Substitutions in a minibinder directed at FMN-binding protein

The target is FMN-binding protein, with the sequence: MLPGTFFEVLKNEGVVAIATQGEDGPHLVNTWNSYLKVLDGNRIVVPVGGMHKTEANVARDERVLMTLGSRKVAGRNGPGTGFLIRGSAAFRTDGPEFEAIARFKWARAALVITVVSAEQTL

The starting minibinder has the sequence: MTEDEKEIEKLLKEFESMSLDSVVEKLAELRKNARSPDEAEFVAKLVESYAAKNGIDEKELWRRIFEQID

In silico complex, binder last:
């Protein structure tokens, strides 16, 4: 289950980074804190416009890393905290995960990250 | 009329003299350079308005835009 501090971070706009493993090395894409939708407390759903390399990487190796943060949420040692999320990813083009982000008219798919671990990094 | 609505109208008028390929390229540039969700939302409104005005399927327009960004 994602901790309460994670949801406090999501209340603030920030940049999300998502890393996948490609044959040519790691591949990184960005999204926004405000785009994330959490389902059942352990699935993070991301609207997808492009992300074709990310999708290809996930088809081969489902493991992903995600980082996000906010300077506006108190951390262990002062203002600012963030998370390192390890997860298992899949792309969906229909069903409840896709419907959760269907409001984004540009979304061709939903990237669904099932959380394996969440570590507070600051 | 908001400043965003005024800018959208200005851009739509500029697009009238451009080929569809050129408009897609410009929309992709705007989307690629959006620095915030608010700027991305401005581009989304512009795409919606252009698609409606020109009888273009909005989903197909977005597919082309993201193809250009990638």
């Amino acid at each position: 289950m994602l901790p309460g501090t994670f949801f406090e971070v999501l209340k603030n706009e920030g940049v999300v980074a998502i890393a996948t493993q490609g044959e040519d090395g790691p591949h990184l894409v960005n999204t926004w804190n405000s785009y994330l939708k959490v389902l059942d407390g352990n699935r993070i759903v991301v609207p997808v416009g492009g992300m074709h390399k990310t999708e290809a990487n996930v088809a081969r190796d489902e493991r992903v890393l995600m980082t996000l943060g906010s300077r506006k949420v108190a951390g262990r040692n002062g203002p600012g905290t963030g998370f390192l999320i390890r997860g298992s990813a899949a792309f969906r083009t229909d069903g409840p995960e896709f419907e959760a982000i269907a409001r984004f008219k540009w979304a061709r798919a939903a990237l669904v990250i099932t959380v394996v671990s969440a570590e507070q990094t600051l | 009329m908001t400043e965003d609505e005024k800018e959208i109208e200005k851009l739509l008028k500029e697009f009238e003299s451009m080929s569809l390929d050129s408009v897609v390229e410009k929309l992709a540039e705007l989307r690629k350079n959006a620095r915030s969700p608010d700027e991305a939302e401005f581009v989304a409104k512009l795409v919606e308005s252009y698609a409606a005005k020109n009888g273009i399927d909005e989903k197909e327009l977005w597919r082309r835009i993201f193809e250009q960004i990638d």

All structures and effects on binding described here are computed, not measured.

The first variant, E29S/R35M/A44D/W62F, has a beneficial effect on predicted affinity. In the binder's third helix, Asp44 hydrogen-bonds to and packs against target Trp106, where alanine had no stable contact. In the fourth helix, Phe62 rests against Trp106 as the tryptophan did. Position 29 stays clear of the target, and loop position 35 still grazes target Trp32. A carboxylate can accept a hydrogen bond from an indole NH, which may explain the gain, although no substitution is isolated. This variant becomes the parent sequence.

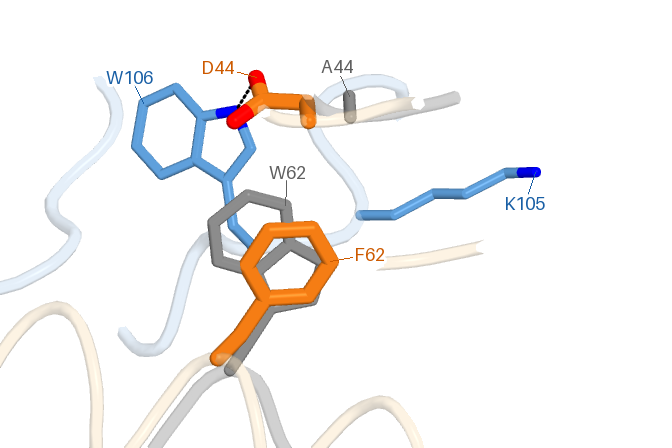
W62F and A44D beside target Lys105 and Trp106, with old side chains in gray, new ones in orange and target residues in blue. The close-ups each come from a single predicted structure, whose polar contacts are dashed; the description keeps to bonds found in a majority of the models.

For F66I/D70P, the predicted binding outlook is strongly negative. In the parent, Phe66 of the fourth helix lies against target Gly49, Gly50 and Trp106, while the terminal Asp70 hydrogen-bonds to the backbone of target Met51 and His52. The variant cannot be placed reliably and is dropped. Glycines expose backbone that plausibly suits a flat ring better than a branched side chain, and proline has no side-chain acceptor.

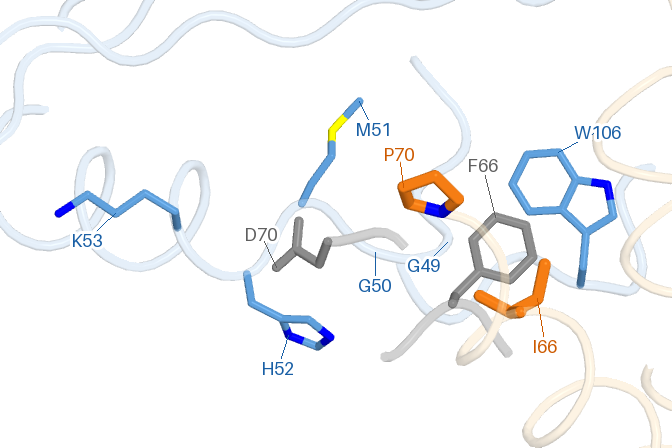
F66I and D70P with target Gly49 to Lys53 and Trp106.

Once F66Y/D70E is made, the binder is expected to grip far more loosely than the parent, which is retained. Tyr66 keeps target Gly49 and Trp106 but loses Gly50. Glu70 hydrogen-bonds to target His27 and the backbone of Met51 and Lys53, giving up His52. Even an added hydroxyl and methylene may disturb the fit against this loop, despite the new hydrogen bonds.

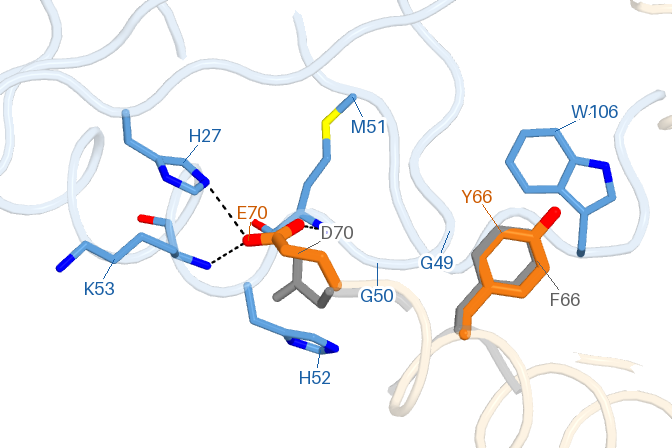
D70E and F66Y with target His27, Gly49 to Lys53 and Trp106.

The E58R/F66L variant is predicted to be a much weaker binder than the parent. It has no dependable bound structure and is discarded. Binder Glu58, in the fourth helix, only brushed target Lys105, so loss of the Phe66 ring is a plausible cause, though a positive charge near that lysine could also contribute.

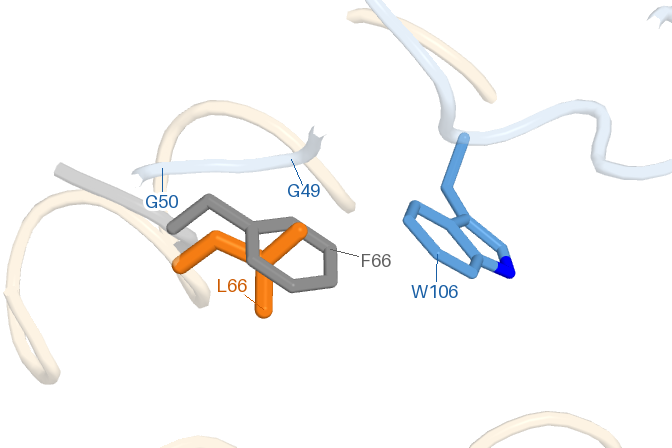
F66L with target Gly49, Gly50 and Trp106.

P37W/D70E is a large loss for modelled binding, and the parent stands. Binder Pro37, in the third helix, normally sits against target Glu13 and Trp32, but here no credible complex emerges. Tryptophan may be too bulky for that site, and glutamate may again misplace the terminal carboxylate.

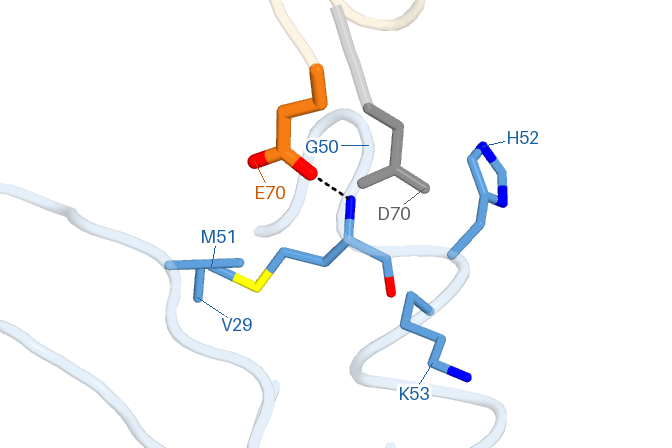
D70E with target Val29 and Gly50 to Lys53.

The computed effect of S36I/P37H on affinity is severely detrimental, and neither substitution is kept. Binder loop residue 36 skims target Trp32 before and after. His37 retains the proline's partners and adds target Tyr35, yet the salt bridge between binder Glu48 and target Lys105 disappears. A larger residue at 37 may shift the third helix enough to cost a distant interaction.

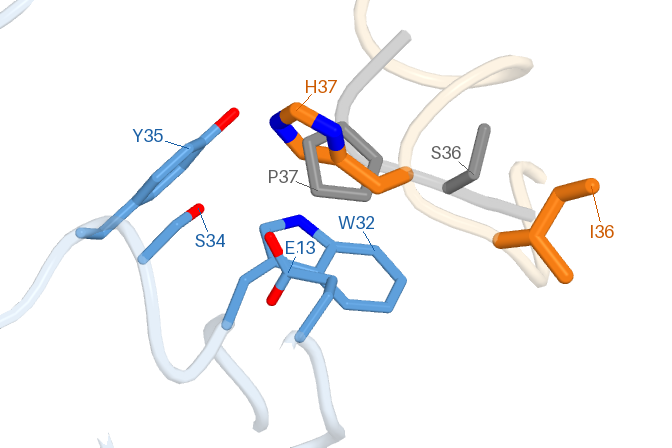
P37H and S36I with target Glu13, Trp32, Ser34 and Tyr35.

The modelled outlook for F66S/D70T is far poorer than for the parent, which remains in place. No binding mode is found with confidence. Serine presumably cannot cover the target's glycines and Trp106 as a ring does, and threonine lacks the charged acceptor that aspartate offers the loop backbone.

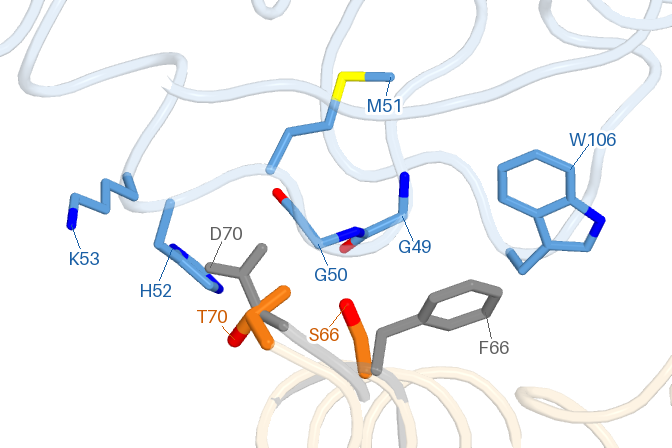
F66S and D70T laid onto the parent's pose, with target Gly49 to Lys53 and Trp106.

With M35A/V47T, the binder is predicted to hold the target about as tightly as the parent does. Ala35 grazes target Trp32 as methionine did, and position 47 in the third helix has no stable contact either way. Neither side chain appears to contribute much, and the parent is unchanged.

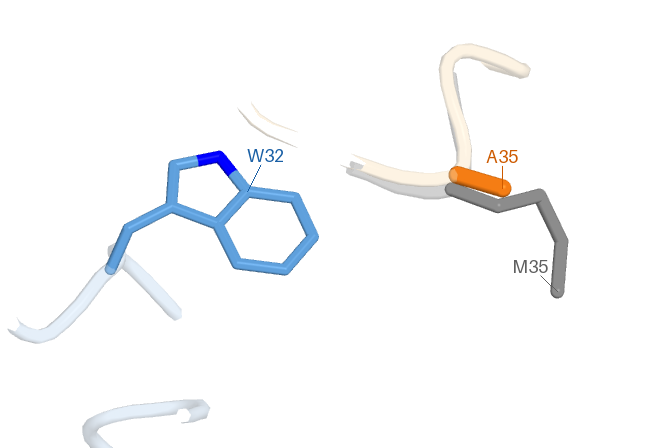
M35A with target Trp32.

The A34K/D44I/F62Y/D70L variant is expected to bind far more weakly and is set aside. Its placement is uncertain. Hydrophobic residues replace the aspartates that hydrogen-bonded to target Trp106 and the backbone of Met51 and His52, which could account for the loss. The new hydroxyl at 62 and the lysine in the binder loop near target Trp32 may also play a part.

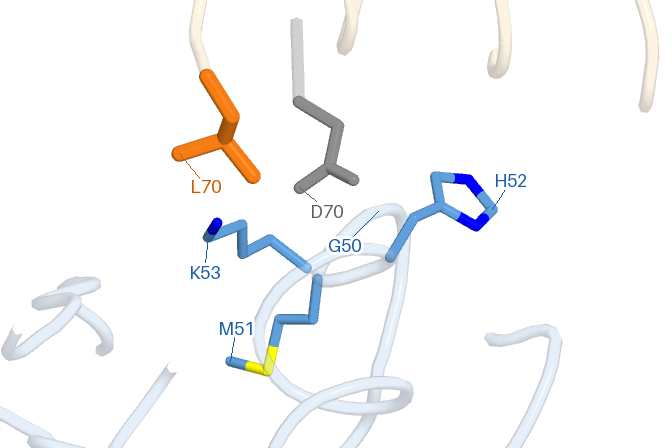
D70L with target Gly50 to Lys53.

F42V/E67D is a predicted gain for binding. In the fourth helix, Asp67 hydrogen-bonds to target His52, whereas glutamate had no lasting contact. Position 42, in the third helix, stays off the interface. Binder Phe62 also gains packing against target Lys105, while Phe66 loses target Gly50. The shorter carboxylate may meet the imidazole more readily, though an indirect effect of Val42 is possible. Both substitutions enter the parent sequence.

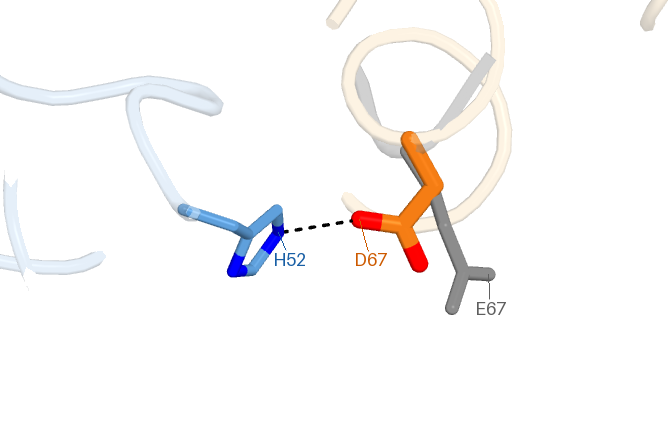
E67D with target His52.

P37S/D44F/F62Y/F66S has a strongly detrimental effect on predicted affinity and is not adopted. It alters the binder's contacts with target Glu13, Trp32, Gly49, Lys105 and Trp106 at once, and without a trustworthy structure the damage cannot be apportioned.

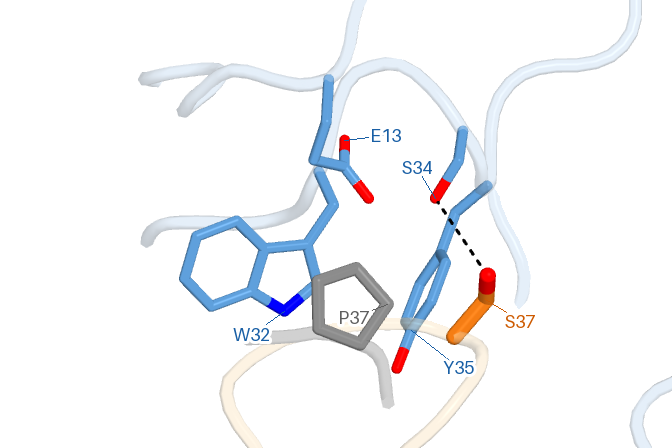
P37S with target Glu13, Trp32, Ser34 and Tyr35.

For R31Y/D67N, the computed binding outlook is neutral, so the parent stays. In the second helix, Arg31 brushed target Tyr35 and Trp106, and tyrosine brushes only the latter. Asn67 keeps the hydrogen bond to target His52, although binder Asp70 no longer packs against target Gly50. A negative charge at 67 thus seems dispensable.

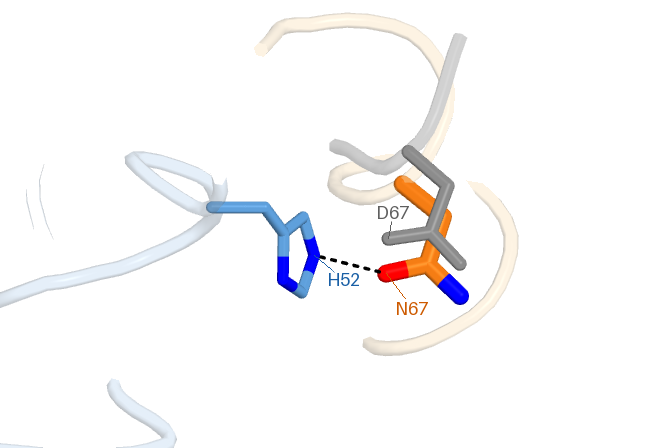
D67N with target His52.

Once K59V/D70T is introduced, the predicted grip is far looser than the parent's, and the variant is rejected. No reliable pose results. Lys59, in the fourth helix, made only slight contact with target Ala107, whereas Asp70 packed against target Gly50 to His52 and bonded to the backbone there. Losing the aspartate would fit the earlier results, but the lysine may matter too.

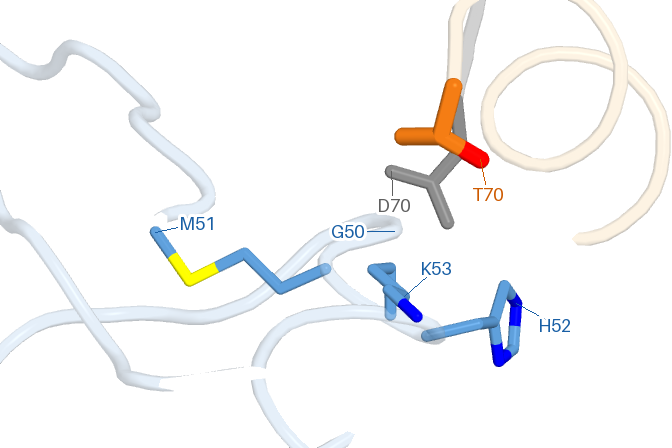
D70T laid onto the parent's pose, with target Gly50 to Lys53.

The D4S/F62W variant is modelled as on a par with the parent and does not replace it. Position 4, in the first helix, makes no stable contact. Trp62 keeps target Trp106 but loses Lys105, and binder Phe66 regains target Gly50, while Asp67 and Asp70 lose their hydrogen bonds to target His52. Either aromatic residue appears serviceable at 62.

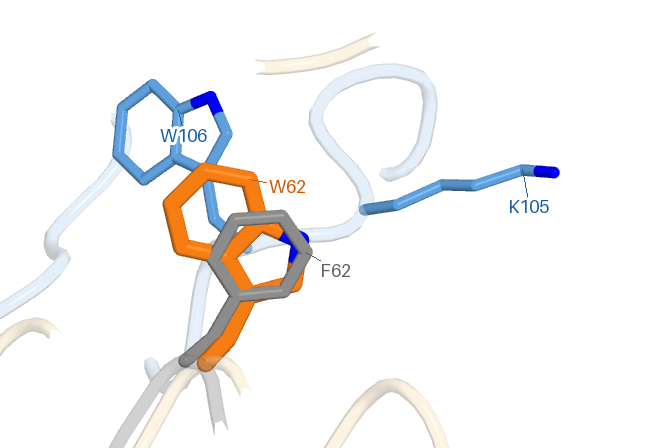
F62W with target Lys105 and Trp106.

S29E/D44A/F62W/D67E is a loss for predicted binding and is not carried forward. These reversions remove the hydrogen bonds from Asp44 to target Trp106 and from Asp67 to target His52, along with the packing of residue 62 on target Lys105. Position 29 remains out of contact, and binder Ala40 newly meets target Trp32. Since Trp62 was tolerated in the preceding variant, the missing hydrogen bonds are the likelier explanation.

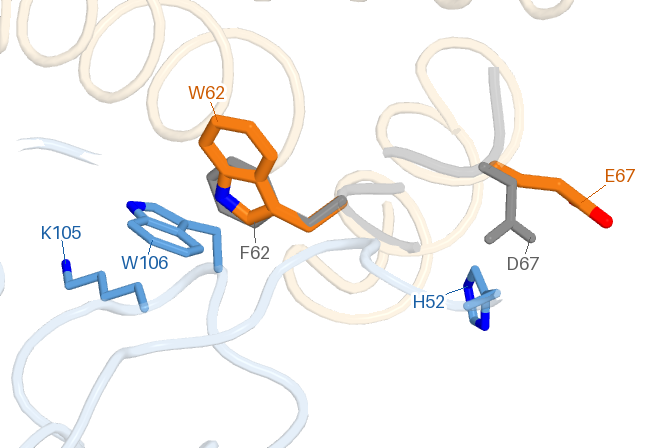
F62W and D67E with target His52, Lys105 and Trp106.

The expected effect of F66H/D70H on affinity is highly detrimental, leaving the parent in place. The complex cannot be modelled with confidence. Histidine is smaller and more polar than the phenylalanine that lay on target Gly49 and Trp106, and it is probably a poor substitute for a carboxylate beside the target backbone.

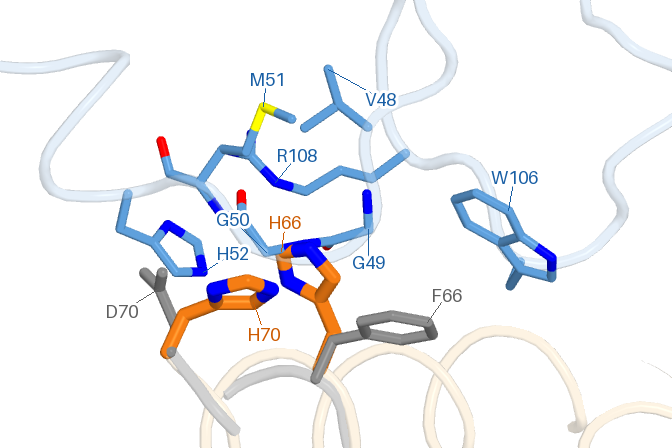
D70H and F66H laid onto the parent's pose, with target Val48 to His52, Trp106 and Arg108.

For E58L/D67S, the predicted binding outlook is positive, and the variant becomes the parent sequence. Leu58 grazes target Lys105 just as glutamate did, and Ser67 exchanges the hydrogen bond to target His52 for a glancing contact. Target Gly50 now packs against binder Phe66 instead of Asp70. These contacts do not explain the gain, but they suggest that the hydrogen bond from position 67 is not essential.

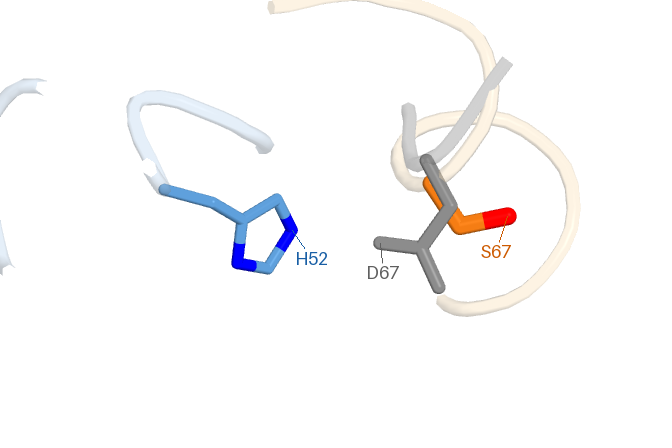
D67S with target His52.

With R31Y/P37Y, the binder is expected to hold the target far more loosely, and the parent is kept. No convincing bound arrangement is found. Tyr31 was tolerated earlier, which points to the replacement of Pro37, whose compact ring probably fits against target Glu13, Trp32 and Tyr35 in a way that tyrosine cannot.

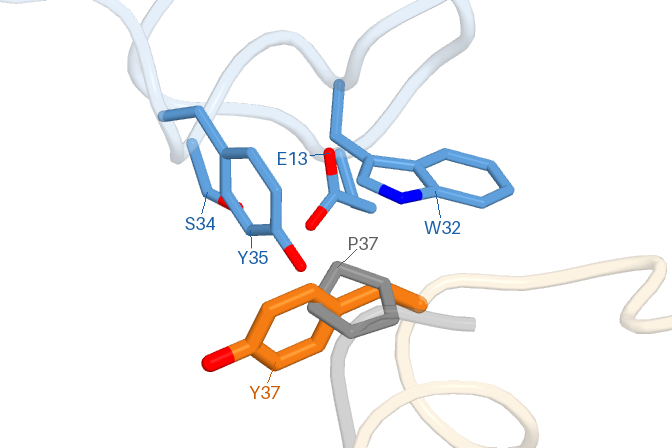
P37Y with target Glu13, Trp32, Ser34 and Tyr35.

The best design carries E29S/R35M/F42V/A44D/E58L/W62F/E67S and is predicted to bind far better than the starting minibinder, with a confidently modelled interface. Its sequence is: MTEDEKEIEKLLKEFESMSLDSVVEKLASLRKNAMSPDEAEVVDKLVESYAAKNGIDLKELFRRIFSQID

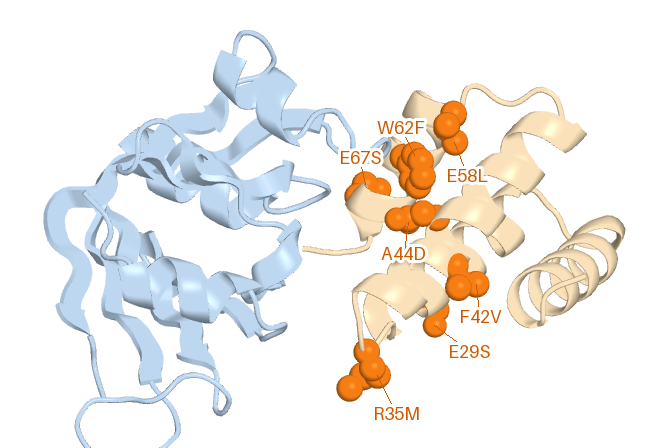
The final complex, with the target in pale blue, the binder in pale orange and side chains that differ from the start as orange spheres.

The predictions favor a binder whose third and fourth helices gather around target Trp106, with a hydrogen-bonding aspartate at 44, phenylalanine or tryptophan at 62, and a phenylalanine at 66 that also covers target Gly49 and Gly50. On either side, they favor proline at 37 against target Glu13, Trp32 and Tyr35, and aspartate at 70, which in the best design bonds to the backbone of target His52 and Lys53. Binder Glu48 adds a salt bridge to target Lys105, and binder Lys59 bonds to the backbone of target Lys105 and Ala107, though neither is tested alone.

Binder positions 35 and 67 appear permissive, and leucine at 58 with serine at 67 is favored as a pair. The substitutions to avoid are those at Pro37, Phe66 and Asp70. Each comes only alongside other changes, but every variant that alters one of these residues, however conservatively, is predicted to bind far more weakly.